A nanobody on a YCII-related domain: reading the interface one swap at a time

Our target is a YCII-related domain-containing protein from a Porticoccaceae bacterium, and the chain shown may be one domain of it.

Target sequence: MPYLVLCNDSFDGETLRNQYLQEHLKYIEDVLGKICVAGPTIKFGDQYSGSCFIYKTDELASAKKLLENDPYHMRGVYKSCSFVRFVPAAGNWIGGVTW

The site combines three kinds of surface. Helices supply L16, Q19, Y20 and E23, then L60, K64, L67, E68, H73, M74 and R75. A short loop, G76 to Y78, leads into a strand running from K79 to F83. Another loop places D12 nearby. So a binder meets greasy patches, charges of both signs, and a strand edge with backbone available for hydrogen bonds.

The binder is a nanobody, numbered sequentially along the chain shown.

Starting design: QVQLVESGGGVVQPGRSLRLSCAASGSLSGIILVGWYRQAPGKQRELVASIYVGGRAGNYADSVKGRFTISRDNSKNTMYLQMNSLKPEDTAVYYCYALKSLDEDEYTIEQENYWGQGTQVTVSS

Predicted starting complex, target first:
Amino acid sequence: MPYLVLCNDSFDGETLRNQYLQEHLKYIEDVLGKICVAGPTIKFGDQYSGSCFIYKTDELASAKKLLENDPYHMRGVYKSCSFVRFVPAAGNWIGGVTW
Amino acid sequence: QVQLVESGGGVVQPGRSLRLSCAASGSLSGIILVGWYRQAPGKQRELVASIYVGGRAGNYADSVKGRFTISRDNSKNTMYLQMNSLKPEDTAVYYCYALKSLDEDEYTIEQENYWGQGTQVTVSS
């Protein structure tokens, strides 16, 4: 049962994303077995304004550690990150419905 | 609440060295990254060097690699920027920087930026 983590960028987030992209991608690859899906988010226009991670863990502390070890967290890309427990009930990515 | 105080700026000739210091005080628990930014007249503020709390290696802007070295003295809550082989293009106000990560509540992490007042570095013949 995964945790959904929604992160919103800091003011400098665009610059920091560009500067630290390769460190971030390397980290994502290293922990890929713990990730259901991850990607940047867009609020307005074409510019990334945050990230969404769905981590494969049912423990809040484990989800926090996964986010905290991400170079984007460590370099201040994110202003805030919110954690909620997520129950995947339906979707093409999960093979349809769970009912 | 983190307070950062820089010192060590000045006027030097090209090719010379300066060492900047940044003393940190206040509530220091939760700081995860410290570093130096600079801003030249008419330009945007740019990262110069940073280092993770607990990390050994610094991260540097390409323009200063091999010339500048960031270091920390944990016993004094002080970090340093050793600036060697200074060039006129290094002229700027240098700012000490700290990033603090806090649990806002059980389900939310927030980050806060802290800045020093700046110290002027001028490299001219």

In its modelled pose, CDR1 and CDR2 sit over the target's M74 and R75, while the long CDR3 runs along L60, K64, H73 and the strand. Everything here, poses and outcomes alike, is computed rather than measured: likely, perhaps, but unverified. Each mutant is compared with the running best, which at first is the starting design.

The first mutant is Q111->E, in CDR3. It is strongly disfavored by the calculation, so the running best keeps Q111. That side chain hydrogen-bonds to H73, both side chain and backbone, and packs on it, while the binder's own backbone bonds to K79. The mutant has no dependable pose, so its contacts can't be read. Perhaps a charged acid can't replace the neutral amide's mixed hydrogen bonding.

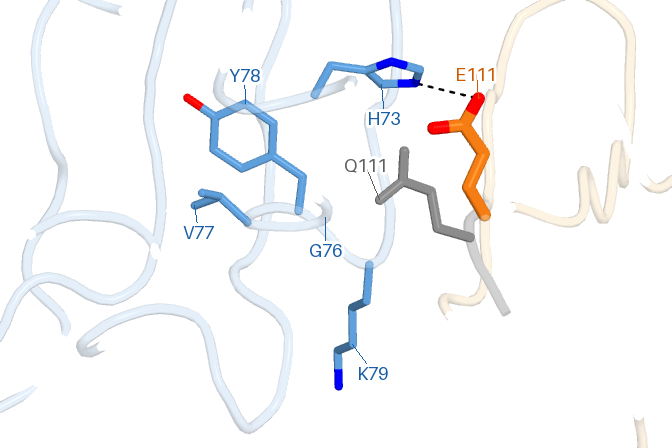
Close-up of Q111->E with the old side chain in gray, the new one in orange, and target residues H73, G76, V77, Y78 and K79 in blue. Throughout, dashed lines are the polar contacts of just the one model drawn; the text follows the consensus of the predictions, so the two can differ.

Next comes E106->S, also in CDR3. The swap is predicted to be damaging, and E106 stays. E106 packs on the target's L60, and its backbone hydrogen-bonds to K64. The mutant's pose is too uncertain to read, but serine is much shorter, so weaker cover over L60 is a reasonable suspicion.

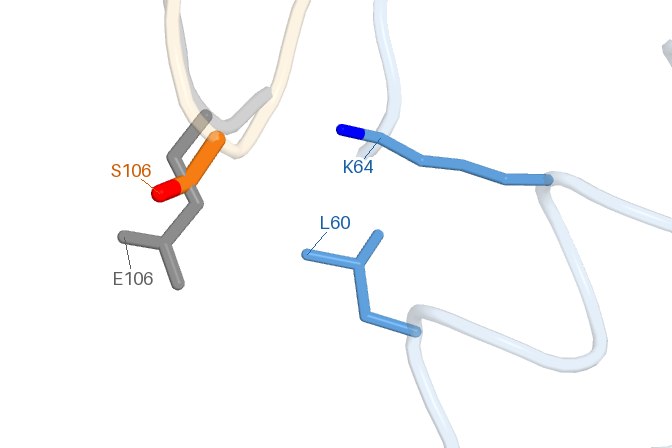
Close-up of E106->S, with target residues L60 and K64.

The third mutant is Y107->G + Q111->L. The calculation disfavors this pair heavily, and neither swap is kept. Y107 packs on L60 and pairs backbone to backbone with F83; Q111 serves H73 and K79 as before. With no reliable mutant pose, we can't divide the blame. Glycine removes an aromatic ring and leucine removes a polar group, so either could contribute.

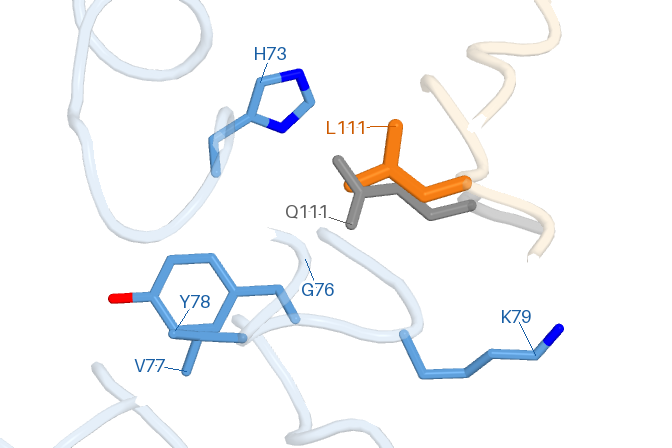
Close-up of Q111->L laid onto the earlier design's pose, with target residues H73, G76, V77, Y78 and K79.

Now Y52->F + S101->Y, one swap in CDR2 and one in CDR3. Together they are predicted to be severely damaging, so both are dropped. Y52 packs on M74 and R75 and hydrogen-bonds to R75; S101 hydrogen-bonds to H73. The new pose isn't trustworthy. Phenylalanine loses only a hydroxyl, whereas tyrosine is far bulkier than serine, but the pair can't tell us which matters.

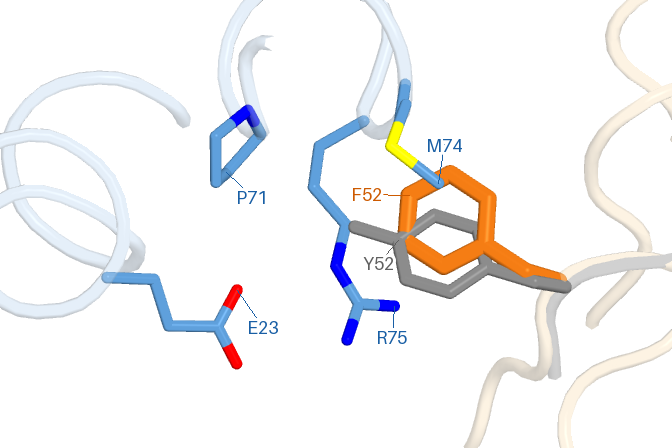
Close-up of Y52->F laid onto the earlier design's pose, with target residues E23, P71, M74 and R75.

Staying in CDR2, we try S50->W + Y52->N. This double mutant is disfavored by the calculation, and the running best is unchanged. Both original residues hydrogen-bond to R75, and Y52 also packs on M74 and R75. The mutant's contacts remain unclear. The pair puts a large ring where a small residue was and removes the ring next door, and the two effects can't be separated.

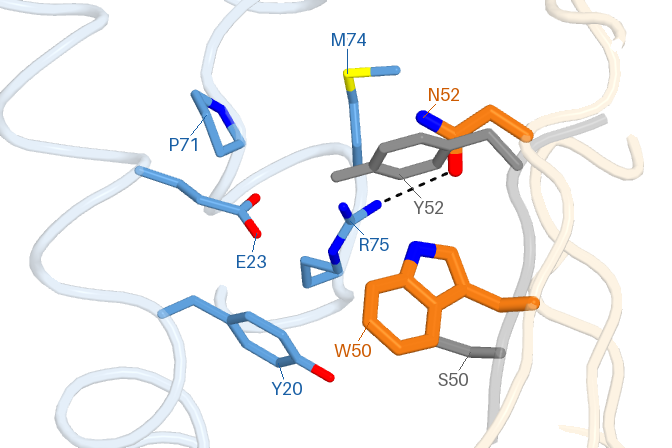
Close-up of S50->W + Y52->N, with target residues Y20, E23, P71, M74 and R75.

Then L33->Y + T108->F, in CDR1 and CDR3. The pair is predicted to be damaging, and neither swap moves forward. L33 packs on R75, while T108 only grazes C81 and S82. Both replacements are larger and aromatic, so crowding is possible, but without a confident pose that is only a guess.

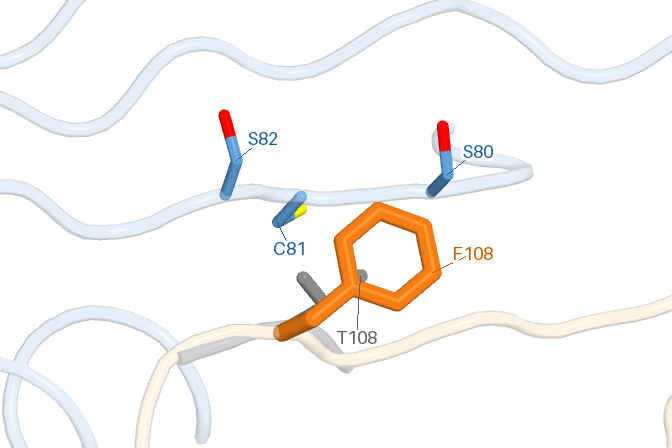
Close-up of T108->F, with target residues S80, C81 and S82.

T108 returns in the next mutant, T108->L + I109->T. The calculation comes down hard against it, and both original residues remain. I109 packs on E68 and F83 and pairs backbone to backbone with C81; T108 has its light touch on the strand. The new pose can't be relied on. Threonine is more polar than isoleucine, which may weaken the greasy contact with F83, though T108->L may also play a part.

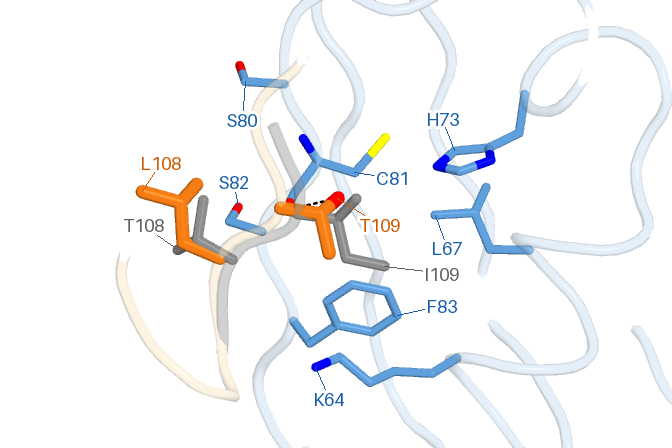
Close-up of T108->L + I109->T, with target residues K64, L67, H73, S80, C81, S82 and F83.

Next door is E110->R. This swap is favored by the calculation, and R110 joins the running best. The contacts don't explain why: E110 packs on S80, whereas R110 merely brushes K79 and S80, and elsewhere the binder's R45 loses its salt bridge with D12. The gain is predicted, but its cause stays open.

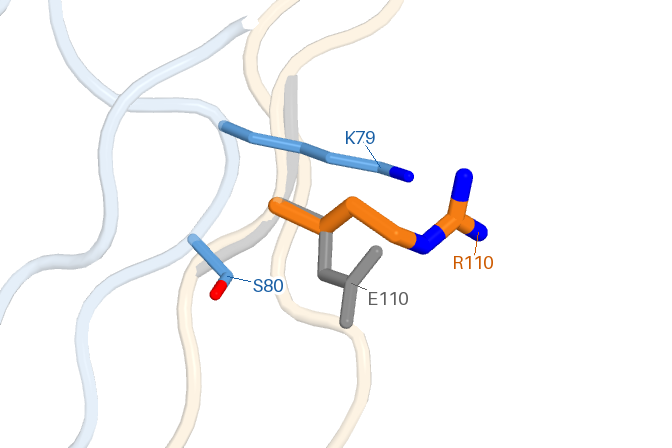
Close-up of E110->R, with target residues K79 and S80.

From that new background we test I32->F in CDR1. It is predicted to be highly damaging, and I32 stays. I32 packs on the target's M74. Phenylalanine is greasy too, so lost hydrophobicity is an unlikely culprit; its larger, flat ring may fit poorly. The mutant's pose is too uncertain to check.

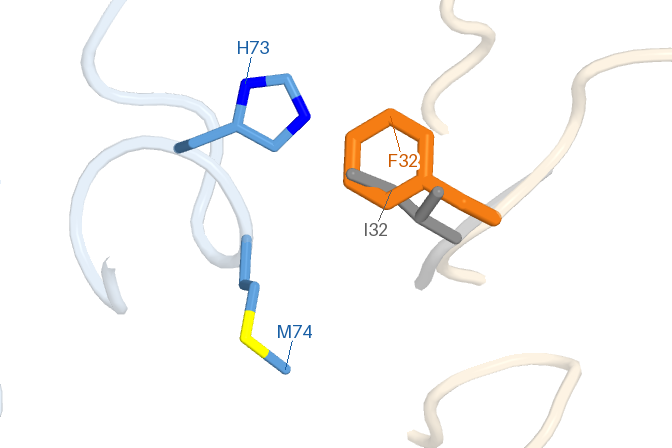
Close-up of I32->F, with target residues H73 and M74.

At the far end of CDR3 sits N113, and the mutant is N113->K. It is predicted to be advantageous, so K113 is carried forward with R110. N113 has no steady contact with the target. K113 forms a salt bridge with D12, hydrogen-bonds to S10 and to the backbone of G76, and packs on G76. The likely reason is simple: a positive charge now meets the target's negative D12.

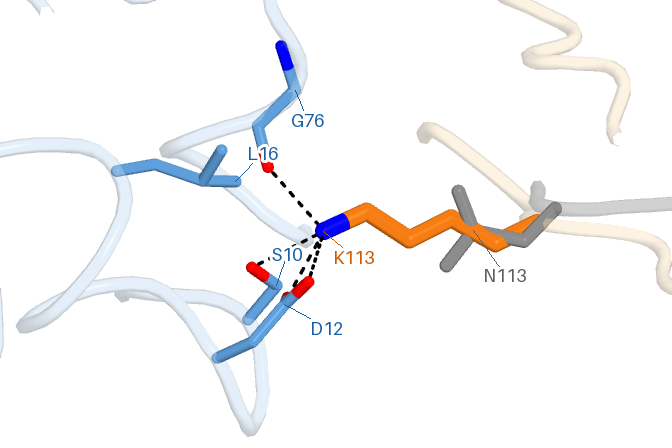
Close-up of N113->K, with target residues S10, D12, L16 and G76.

Would lysine also suit position 109? I109->K is sharply disfavored by the calculation, and I109 remains. In the running best, I109 packs on K64, E68 and F83 and keeps its backbone pairing with C81. No trustworthy mutant pose is available, but a charged side chain is probably a poor substitute for a greasy one against F83, with K64's like charge close by.

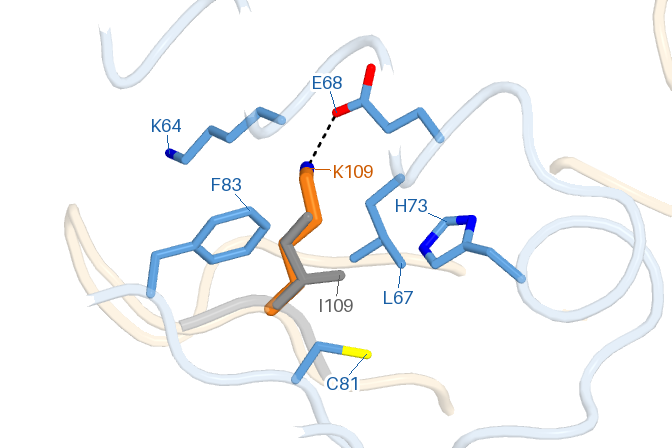
Close-up of I109->K, with target residues K64, L67, E68, H73, C81 and F83.

Back in CDR2, S50->N is tested alone. The swap is predicted to be damaging, and S50 stays. Yet its listed contacts look richer: S50 hydrogen-bonds to R75, and N50 bonds to both R75 and Y20. Elsewhere, the binder's L99 stops packing on R75. That loss may matter, but the contacts don't settle the question.

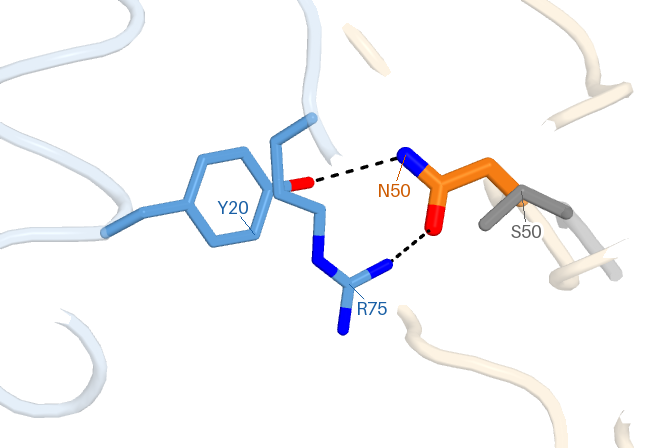
Close-up of S50->N, with target residues Y20 and R75.

The next mutant is S101->R. The calculation disfavors it by a wide margin, and S101 is retained. By now S101 only lightly touches H73. R101 hydrogen-bonds to H73 and gains packing and a salt bridge with E68. L47, R110 and Q111 gain contacts too, but D103 loses its salt bridge with K64, and L99 its packing on R75. Perhaps the large, charged side chain disturbs more than it adds.

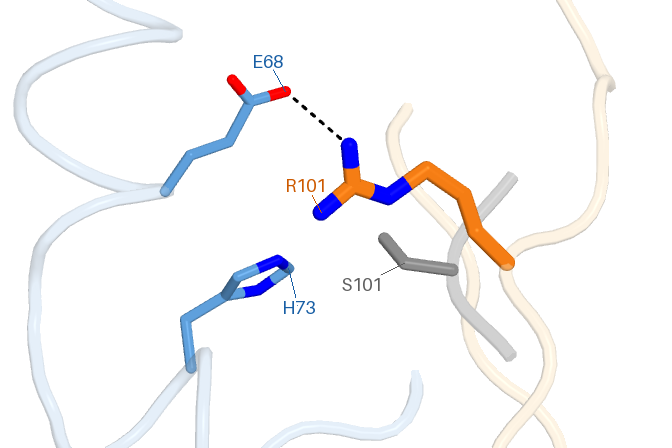
Close-up of S101->R, with target residues E68 and H73.

Y107->E now tests that position by itself. It is predicted to be badly damaging, and the tyrosine stays. Here the pose is readable: the backbone pairing with F83 survives, but the packing on L60 is gone. N59 gains a hydrogen bond to Y20, while L99 loses its packing on R75. Most plausibly, a charged acid cannot replace an aromatic ring against a greasy leucine.

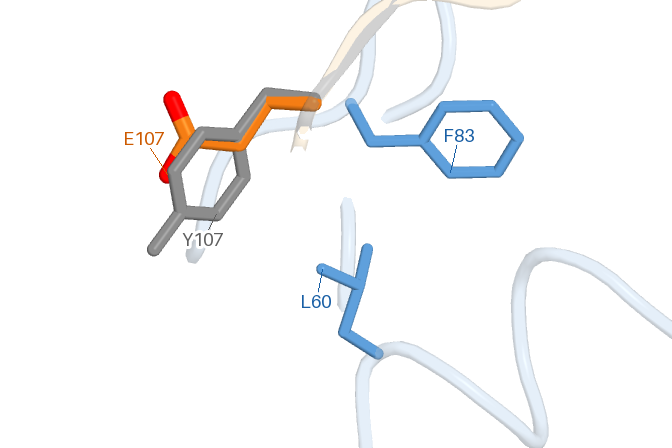
Close-up of Y107->E, with target residues L60 and F83.

In CDR1, the mutant is L33->P. The calculation rejects it strongly, so L33 stays. L33 packs on R75. Proline stiffens the backbone and has a smaller side chain, so the loop's shape may suffer, but the mutant has no dependable pose to confirm that.

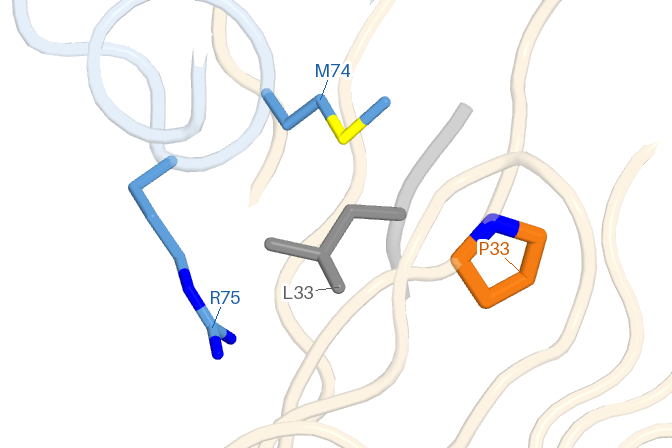
Close-up of L33->P, with target residues M74 and R75.

Two larger rings come next, in Y52->W + L99->Y. The pair is predicted to be very damaging, and neither is adopted. Y52 packs on M74 and R75 and hydrogen-bonds to R75; L99 packs on R75 and G76. Added bulk in neighboring contacts is a plausible problem, but the uncertain pose can't tell us which swap costs more.

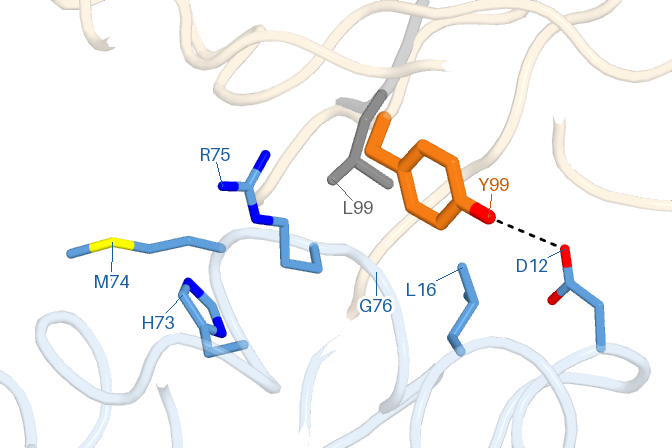
Close-up of L99->Y, with target residues D12, L16, H73, M74, R75 and G76.

The last mutant is Y52->F + G54->D, both in CDR2. It is favored by the calculation and becomes the running best. F52 keeps its packing on M74 and R75 but gives up the hydrogen bond to R75, and S50 loses its bond to R75 as well. Neither G54 nor D54 has a steady target contact. The aromatic packing evidently survives without the hydroxyl, but the contacts don't explain the gain, and neither swap can claim it alone.

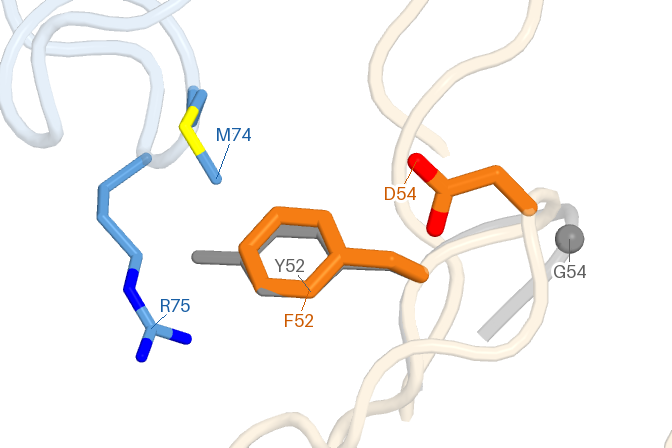
Close-up of Y52->F + G54->D, with target residues M74 and R75.

That mutant is the overall best, carrying Y52->F, G54->D, E110->R and N113->K. It is predicted to be far better than the starting design, with a confident modelled interface.

Final design: QVQLVESGGGVVQPGRSLRLSCAASGSLSGIILVGWYRQAPGKQRELVASIFVDGRAGNYADSVKGRFTISRDNSKNTMYLQMNSLKPEDTAVYYCYALKSLDEDEYTIRQEKYWGQGTQVTVSS

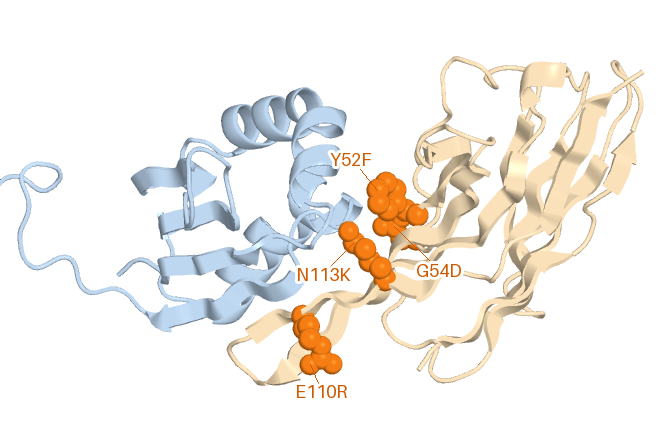
The whole final complex, with the target in pale blue, the binder in pale orange, and the side chains that differ from the start as orange spheres.

So what does this target want, as far as the predictions go? They favor a CDR3 that lies along the strand. Keep a greasy side chain at 109 for F83, and an aromatic one at 107 for L60; acid at 107 and lysine at 109 each fare very badly alone. Keep E106 over L60, and the neutral amide of Q111 at H73.

Over M74 and R75, they favor I32, L33 and an aromatic ring at 52. Phenylalanine is acceptable there alongside D54, though it failed when paired with S101->Y. Avoid phenylalanine at 32 and proline at 33. L99 looks worth keeping, but its only test came in a pair.

Keep 50 and 101 small: S50->N and S101->R both lose despite adding contacts, a reminder that more contacts need not mean a better prediction. Finally, offer D12 a positive charge, as K113 does. Arginine at 110 is also favored, for reasons the contacts leave open.